The target is a DUF86 domain-containing protein from Sulfobacillus. The site considered here is formed by helices and adjoining loops, and the binder is a nanobody with three recognition loops, CDR1 to CDR3.

Target sequence: MPKRDNVRTLTHIEEAVQRIKRWTERISHEEFLDDEIRQSAVIRQLEIIGEATGRLTVEFLRAYPNLPWNVMKSMRNLLIHGYDEVDIDMVWTTATTDIPQIHPPLQKLISEVRDG

Starting nanobody: EVQLVESGGGLVQPGGSLRLSCAASGFRFKKYAMSWVRQAPGKGLEWIGRITSLGVPNYNPSLKSLVTISRDNSKNTLYLQMNSLRAEDTATYYCARAEGVSAFGPEDSLESLKYWGQGTTVTVSS

The predicted pose of the binder on its target:
Amino acid sequence: MPKRDNVRTLTHIEEAVQRIKRWTERISHEEFLDDEIRQSAVIRQLEIIGEATGRLTVEFLRAYPNLPWNVMKSMRNLLIHGYDEVDIDMVWTTATTDIPQIHPPLQKLISEVRDG
Amino acid sequence: EVQLVESGGGLVQPGGSLRLSCAASGFRFKKYAMSWVRQAPGKGLEWIGRITSLGVPNYNPSLKSLVTISRDNSKNTLYLQMNSLRAEDTATYYCARAEGVSAFGPEDSLESLKYWGQGTTVTVSS
């Protein structure tokens, strides 16, 4: 893939990461379980991360192995169980624990790709 | 206060079947995933499986053919059905509320289980 397309894709992923962090940072787990609009918004951003990661080439992903690309790419399948129902507890834990942890290495990667 | 009370343990012959129950109180049971874990005498904890709030189970692959996890949200009760029991299935069986299970983490994380019952003992012996 062209270098410019990768930067655009990574930026798209970061925007989704930022939205998830913003939408979950000042609420409790119990509040999230009752907030169907916020649940749907967060789920959509997790799906966007998976879709955007799928646009990165295998060559690119291999060059930058310090992000969990396989899990990010599979996000929709991991969250949706039988009968197209979403595990909301897993959504919360993913959004509040794992998504913030991938943000700094993602920012570093975006900077490296722009500079190089 | 979160309470989990297992029941249904006892002595069973090899090849037999047993259904364990876990009565939950003090929290919104229907909103939480639940897990079963066991500990054989002198051994470490072994994760059996997890069931989502919507009733979708996932199992330890080595136990998948022997167990079925289900729940009844109207009764705040978690179940473990065990079939074709063997001597090595002798253990104390615990239910636990699953927290911290994420799409990025291993399904079988015991670290995410913060609230545990007291356990019920199953002995498989002739």

Residues are numbered sequentially along each chain, not by an antibody scheme. All structures and outcomes here come from computer prediction, and none from experiment. Each candidate carries one swap and is compared with the parent, the best design up to that point.

## Candidate 1: Thr52 to Ile

Swapping threonine 52 to isoleucine in CDR2 is predicted to destabilize the complex. The threonine rests against the target's His81 and Asp87. Isoleucine trades its hydroxyl for extra hydrocarbon, which this version of the loop may not accommodate, but the candidate has no reliable bound structure to show why.

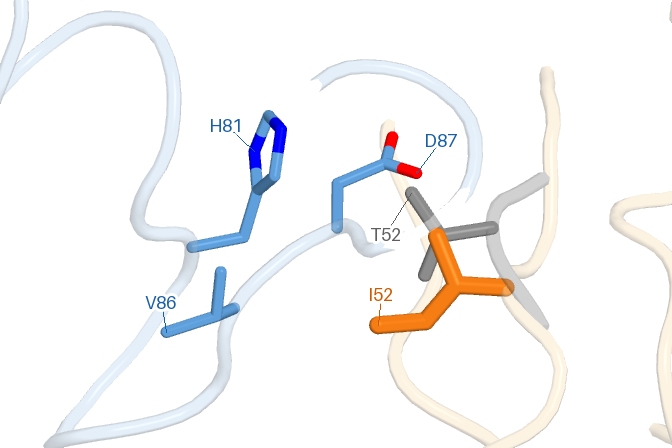
Threonine 52 to isoleucine beside target His81, Val86 and Asp87, with the old side chain gray, the new one orange and target residues blue. In every panel, a dashed line is a polar contact in that particular model; the text goes by what most predictions agree on, which may be fewer bonds.

## Candidate 2: Tyr32 to Phe

Changing tyrosine 32 to phenylalanine in CDR1 is expected to give a weaker binder. The tyrosine lies against target Leu33 and hydrogen-bonds to Glu30. The candidate's placement is uncertain, but since only the hydroxyl is removed, losing that bond is the likely cost.

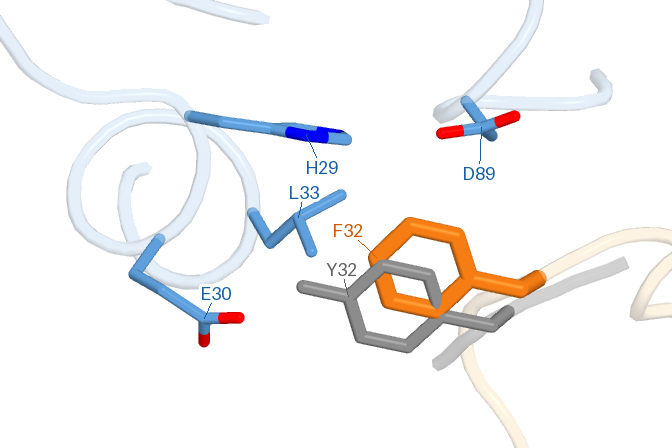
Tyrosine 32 to phenylalanine, with target His29, Glu30, Leu33 and Asp89.

## Candidate 3: Ala103 to Glu

In CDR3, alanine 103 to glutamate is predicted to destabilize the complex severely. The alanine fits against target Leu78 and Thr94, and its backbone hydrogen-bonds to Thr94. No dependable arrangement emerges for glutamate, which is probably too long and too charged for a space that suits a methyl group.

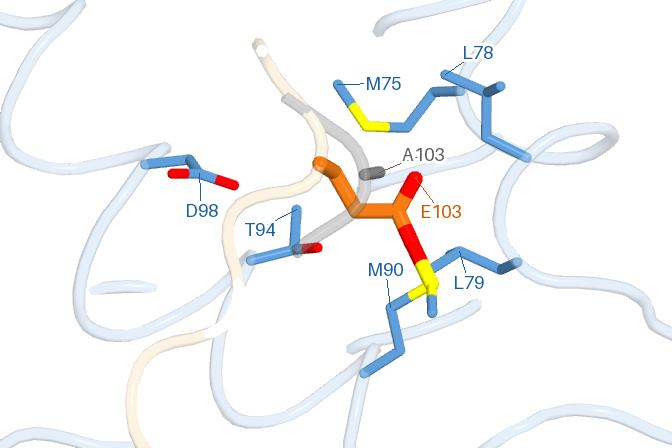
Alanine 103 to glutamate among target Met75, Leu78, Leu79, Met90, Thr94 and Asp98.

## Candidate 4: Ala98 to His

The swap of alanine 98 to histidine in CDR3 leaves predicted binding about the same, and the parent stays. Alanine only grazes target Asp89, and histidine finds no lasting partner. Elsewhere, binder Tyr32, Arg50 and Phe104 lose their respective contacts with target Leu33, Asp87 and Ile102. The contacts do not explain why this costs so little.

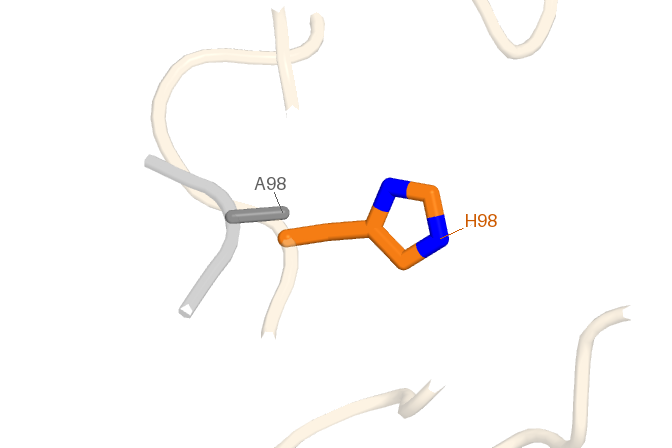
Alanine 98 to histidine, with no target residue near enough to draw.

## Candidate 5: Phe104 to Lys

A far weaker binder is expected from changing phenylalanine 104 to lysine. This CDR3 ring sits in a largely nonpolar pocket formed by target Pro68, Val71, Met72, Met75, Thr94, Asp98, Ile99 and Ile102. The candidate cannot be placed with confidence, plausibly because burying a charged amine here means stripping away its water with little in return.

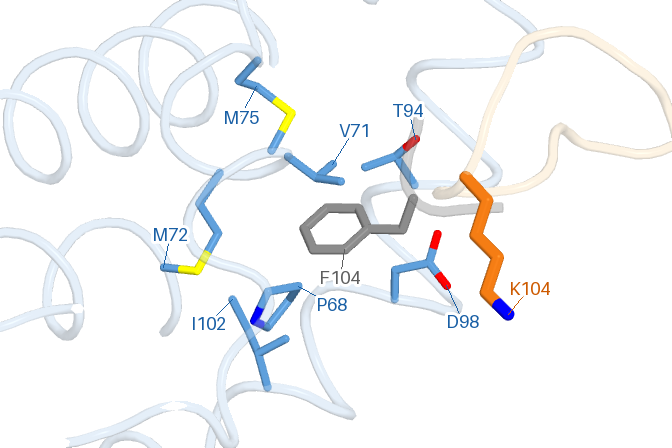
Phenylalanine 104 to lysine, laid onto the parent's pose, with target Pro68, Val71, Met72, Met75, Thr94, Asp98 and Ile102.

## Candidate 6: Val101 to Thr

Valine 101 to threonine has little effect on predicted stability and is not kept. The CDR3 valine brushes target Asp89, Met90 and Thr93, while threonine brushes only Met90. The two have similar shapes, and added polarity seems to matter little where contact is so light.

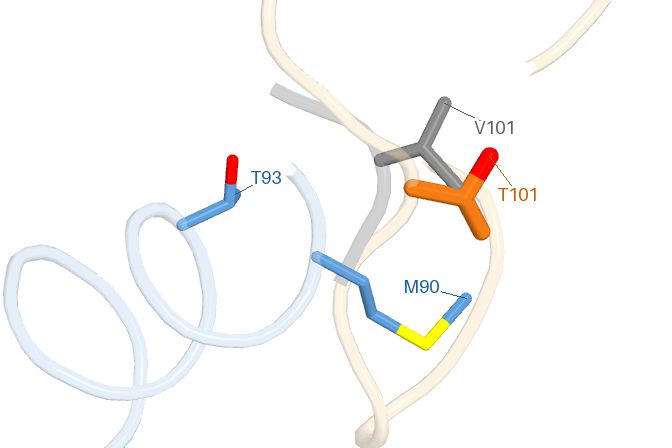
Valine 101 to threonine near target Met90 and Thr93.

## Candidate 7: Ser102 to Tyr

With the swap of serine 102 to tyrosine, the nanobody is expected to be a weaker binder. The CDR3 serine lies against target Thr93 and Thr94 and hydrogen-bonds to Asp98. Tyrosine carries its hydroxyl at the end of a bulky ring, probably too far out for the same bond, though its position remains unresolved.

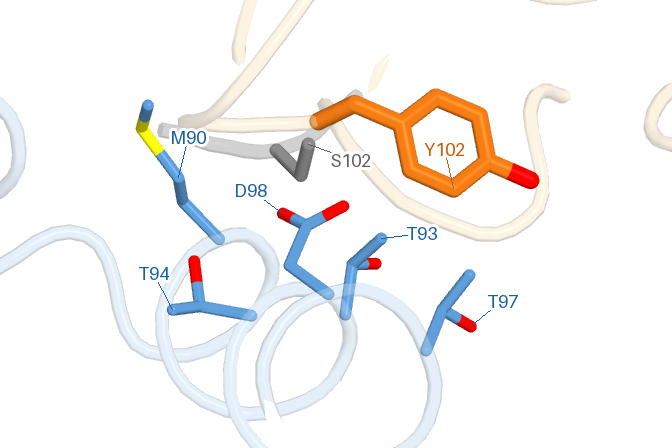
Serine 102 to tyrosine, with target Met90, Thr93, Thr94, Thr97 and Asp98.

## Candidate 8: Gly100 to Thr

Changing glycine 100 to threonine is predicted to destabilize the complex greatly. The glycine hardly meets target Thr93 and the candidate has no trustworthy placement, so contacts offer little explanation. CDR3 may need a tight clearance here, or a backbone bend that a branched residue resists.

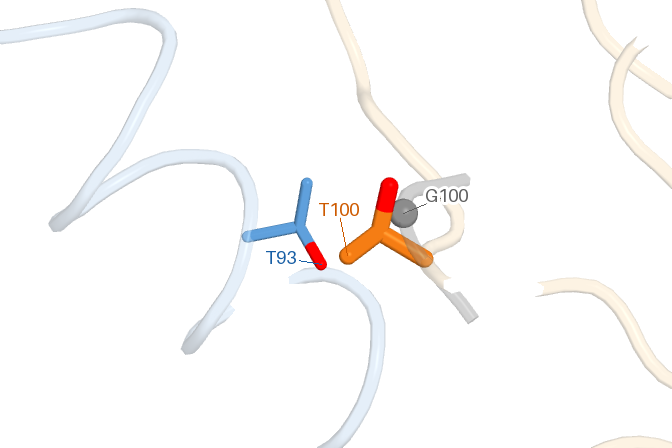
Glycine 100 to threonine next to target Thr93.

## Candidate 9: Arg28 to Gln

Arginine 28 to glutamine in CDR1 is expected to weaken binding. The arginine forms salt bridges with target Glu30 and Asp34 and hydrogen-bonds to the Glu30 backbone. Glutamine's contacts cannot be assigned reliably, but a neutral amide cannot form salt bridges, which suggests that the charge matters.

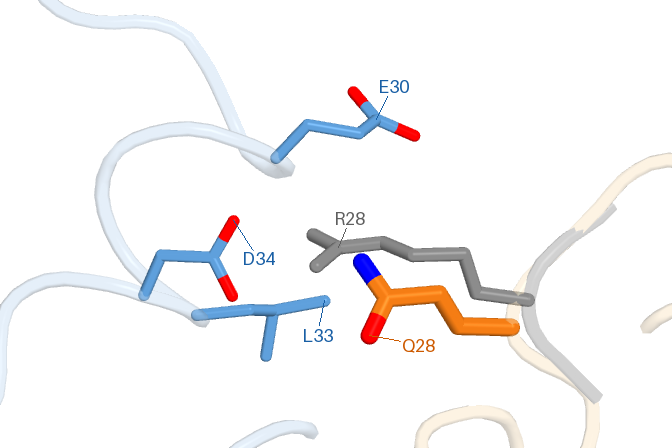
Arginine 28 to glutamine, with target Glu30, Leu33 and Asp34.

## Candidate 10: Phe104 to Ile

Swapping phenylalanine 104 to isoleucine gives a candidate predicted to bind about as well as the parent, which is retained. Isoleucine touches less of the target pocket, keeping Pro68, Val71, Met75 and Asp98, but its backbone and that of binder Ala103 now hydrogen-bond to Asp98. Binder Leu54 gains contact with target His81 and Asp87, while binder Arg50 loses its salt bridge and Ser102 its contact with target Thr94. These changes may offset one another. Set beside lysine, isoleucine suggests that nonpolar bulk matters more here than the ring itself.

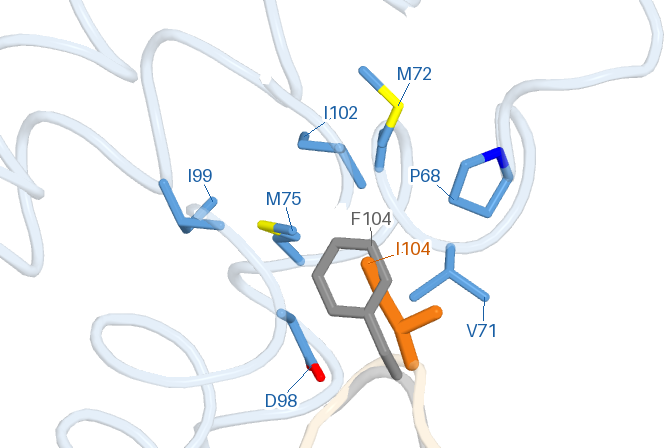
Phenylalanine 104 to isoleucine among target Pro68, Val71, Met72, Met75, Asp98, Ile99 and Ile102.

## Candidate 11: Thr52 to His

A less stable complex is predicted for threonine 52 to histidine. The compact threonine fits against target His81 and Asp87, where a broad, rigid ring may be awkward. Without a credible bound structure, that reading is tentative.

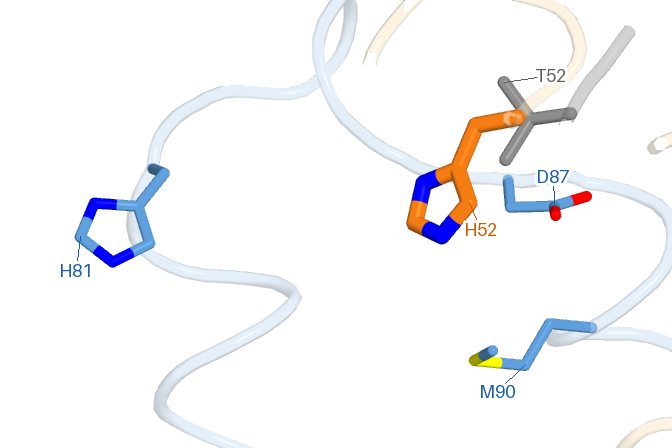
Threonine 52 to histidine, with target His81, Asp87 and Met90.

## Candidate 12: Arg50 to Lys

Changing arginine 50 to lysine in CDR2 is expected to make a weaker binder. The arginine forms a salt bridge with target Asp87, while lysine's placement is uncertain. Since the charge is preserved, arginine's reach or shape may matter. The bridge alone is an incomplete explanation, because candidates 4 and 10 lose it at no clear cost.

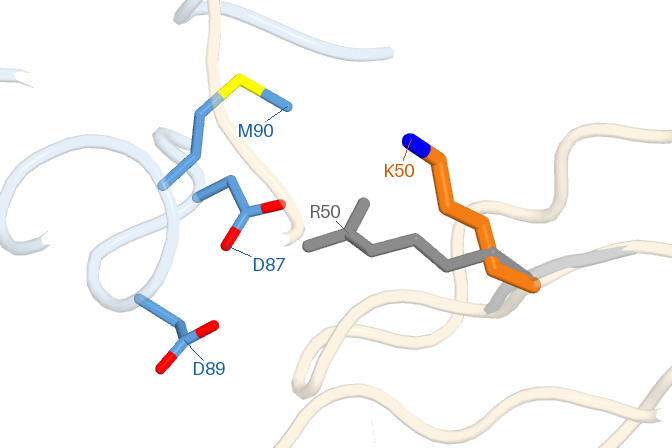
Arginine 50 to lysine, laid onto the parent's pose, with target Asp87, Asp89 and Met90.

## Candidate 13: Leu54 to Gly

Leucine 54 to glycine in CDR2 is predicted to stabilize the complex, and this candidate becomes the parent. Leucine leans on target Glu85, whereas glycine hydrogen-bonds to it through the backbone. Removing the nonpolar side chain probably lets the loop offer this acidic residue a more suitable partner.

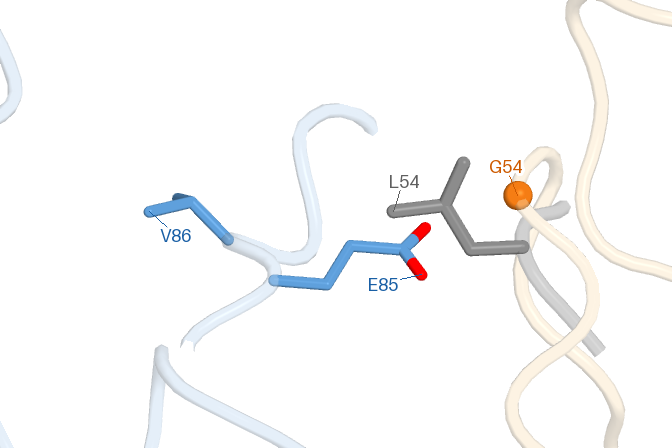
Leucine 54 to glycine beside target Glu85 and Val86.

## Candidate 14: Arg28 to Leu

On the Gly54 parent, arginine 28 to leucine is expected to weaken binding. The salt bridges to target Glu30 and Asp34 vanish, and leucine makes no persistent contact. Binder Ala103 gains contact with target Met90, but Gly54 loses its bond to target Glu85. Both a polar and a nonpolar neutral replacement now point to the value of positive charge here.

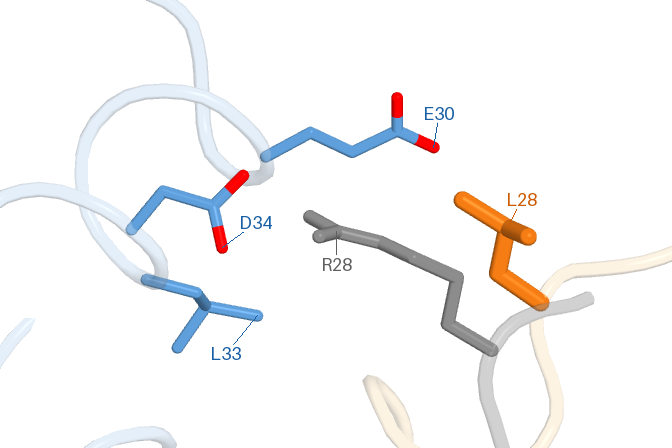
Arginine 28 to leucine, with target Glu30, Leu33 and Asp34.

## Candidate 15: Ser53 to Asp

Predicted stability is essentially unchanged by serine 53 to aspartate, so the serine stays. This CDR2 residue only skims target Glu85, and aspartate puts a second negative charge nearby. Surrounding water may soften the repulsion.

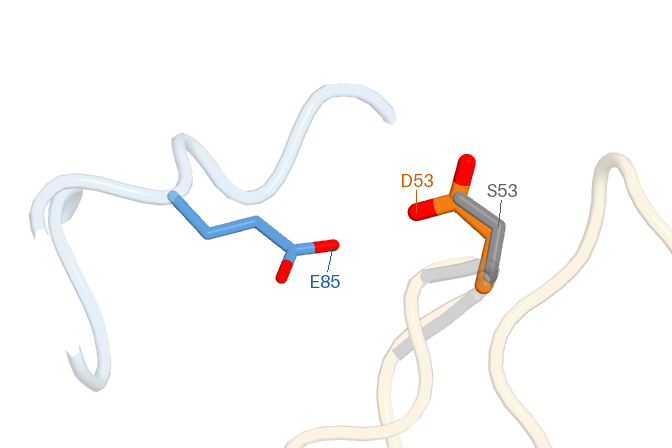
Serine 53 to aspartate near target Glu85.

## Candidate 16: Thr52 to Ile

Threonine 52 to isoleucine, now on the Gly54 parent, is expected to give a stronger binder and is carried forward. Isoleucine keeps the contacts with target His81 and Asp87 and rests against Glu85, to which threonine makes a hydrogen bond. Binder Ala103 also gains contact with target Met90. The added packing apparently outweighs several costs: binder Gly54 loses its bond to target Glu85, Ser102 loses contact with target Thr94, and Glu107 approaches the like charge of target Asp87.

The same swap is unfavorable in candidate 1, which differs only in having Leu54. Glycine may give the loop the room or flexibility to seat isoleucine.

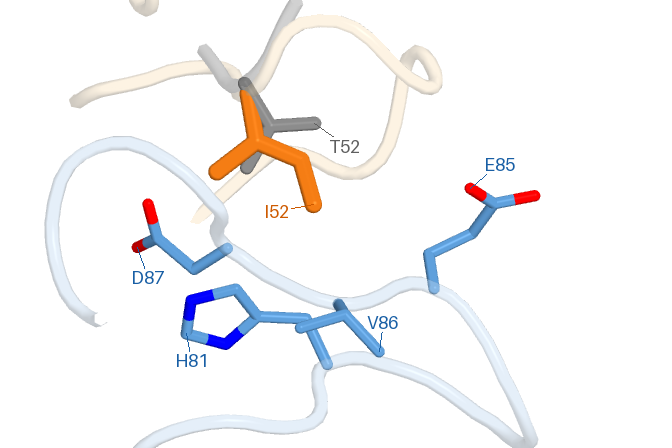
Threonine 52 to isoleucine, with target His81, Glu85, Val86 and Asp87.

## Candidate 17: Ile52 to Arg

Swapping isoleucine 52 to arginine is predicted to destabilize the complex sharply. Arginine still touches target Asp87 and hydrogen-bonds to the Leu78 backbone, but gives up His81 and Glu85. Binder Arg28 and Tyr32 lose hydrogen bonds to target Glu30, and binder Ala103 parts from target Met90. New contacts with target Leu33, Asp89 and Thr94 evidently fail to compensate. The long side chain seems to shift the nanobody across the site.

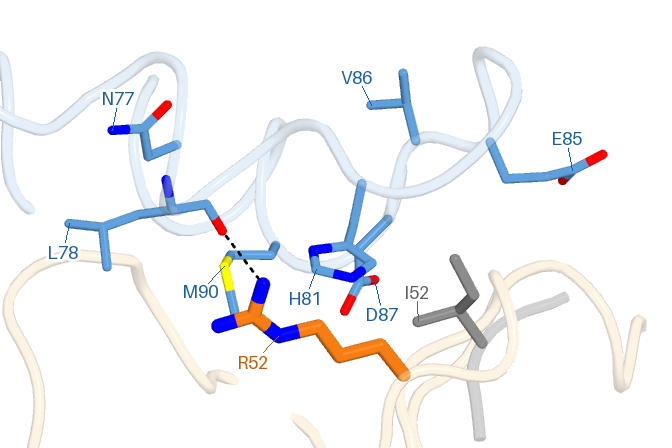
Isoleucine 52 to arginine among target Asn77, Leu78, His81, Glu85, Val86, Asp87 and Met90.

## Candidate 18: Gly54 to Lys

On the Ile52 parent, glycine 54 to lysine is predicted to stabilize the complex and is kept. Glycine here scarcely reaches target Glu85, whereas lysine lies along it and forms a salt bridge. Lysine plausibly combines packing, as leucine offers, with a complementary charge. Binder Glu99 may also contribute, gaining contacts with target His29 and Asp89 and a backbone hydrogen bond to Thr93.

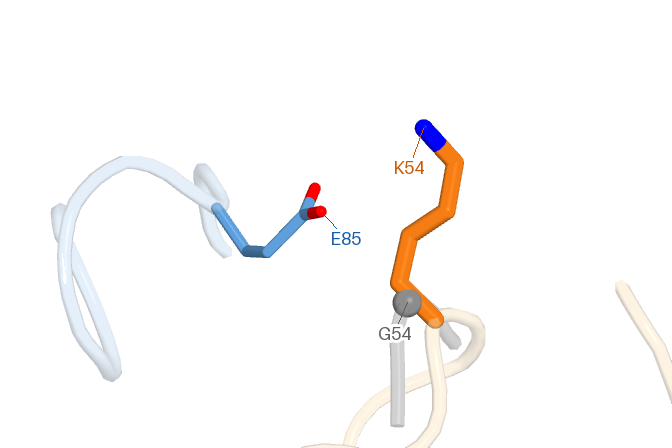
Glycine 54 to lysine beside target Glu85.

## What the predictions favor

Candidate 18 ranks highest. It differs from the start by Ile52 and Lys54, has a confidently modelled interface, and is expected to be a far stronger binder.

Its sequence: EVQLVESGGGLVQPGGSLRLSCAASGFRFKKYAMSWVRQAPGKGLEWIGRIISKGVPNYNPSLKSLVTISRDNSKNTLYLQMNSLRAEDTATYYCARAEGVSAFGPEDSLESLKYWGQGTTVTVSS

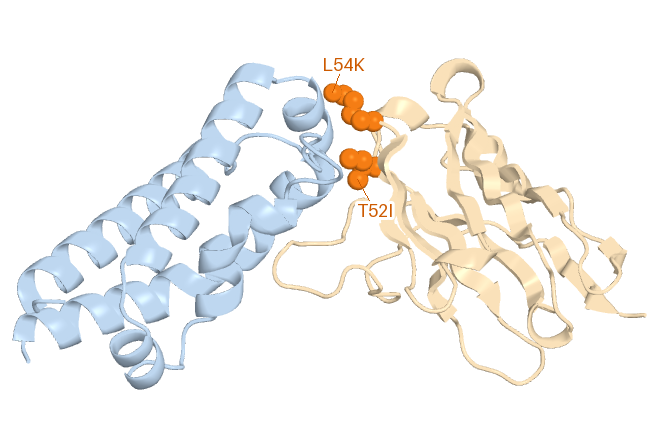
The whole final complex, with the target pale blue, the binder pale orange and side chains that differ from the start as orange spheres.

In CDR3, the predictions favor a sizeable nonpolar side chain at 104, phenylalanine or isoleucine, for the pocket around target Val71 and Met75. Small residues suit the approach to it: Gly100, Ser102 bonding to target Asp98, and Ala103 against target Leu78 and Thr94.

The other loops meet largely acidic surfaces. In CDR1, the favored residues are positively charged Arg28, facing target Glu30 and Asp34, and Tyr32 with its hydroxyl. In CDR2, they are Arg50 facing target Asp87 and Lys54 facing target Glu85. Position 52 suits a compact, branched side chain against target His81 and Asp87, and is best chosen together with 54, since isoleucine beats threonine alongside Gly54 but not Leu54.

The swaps tried at binder positions 53, 98 and 101 make little predicted difference. The changes to avoid are glutamate at 103, lysine at 104, added bulk at 100 or 102, histidine or arginine at 52, a neutral residue at 28, and even the conservative choices of phenylalanine at 32 and lysine at 50.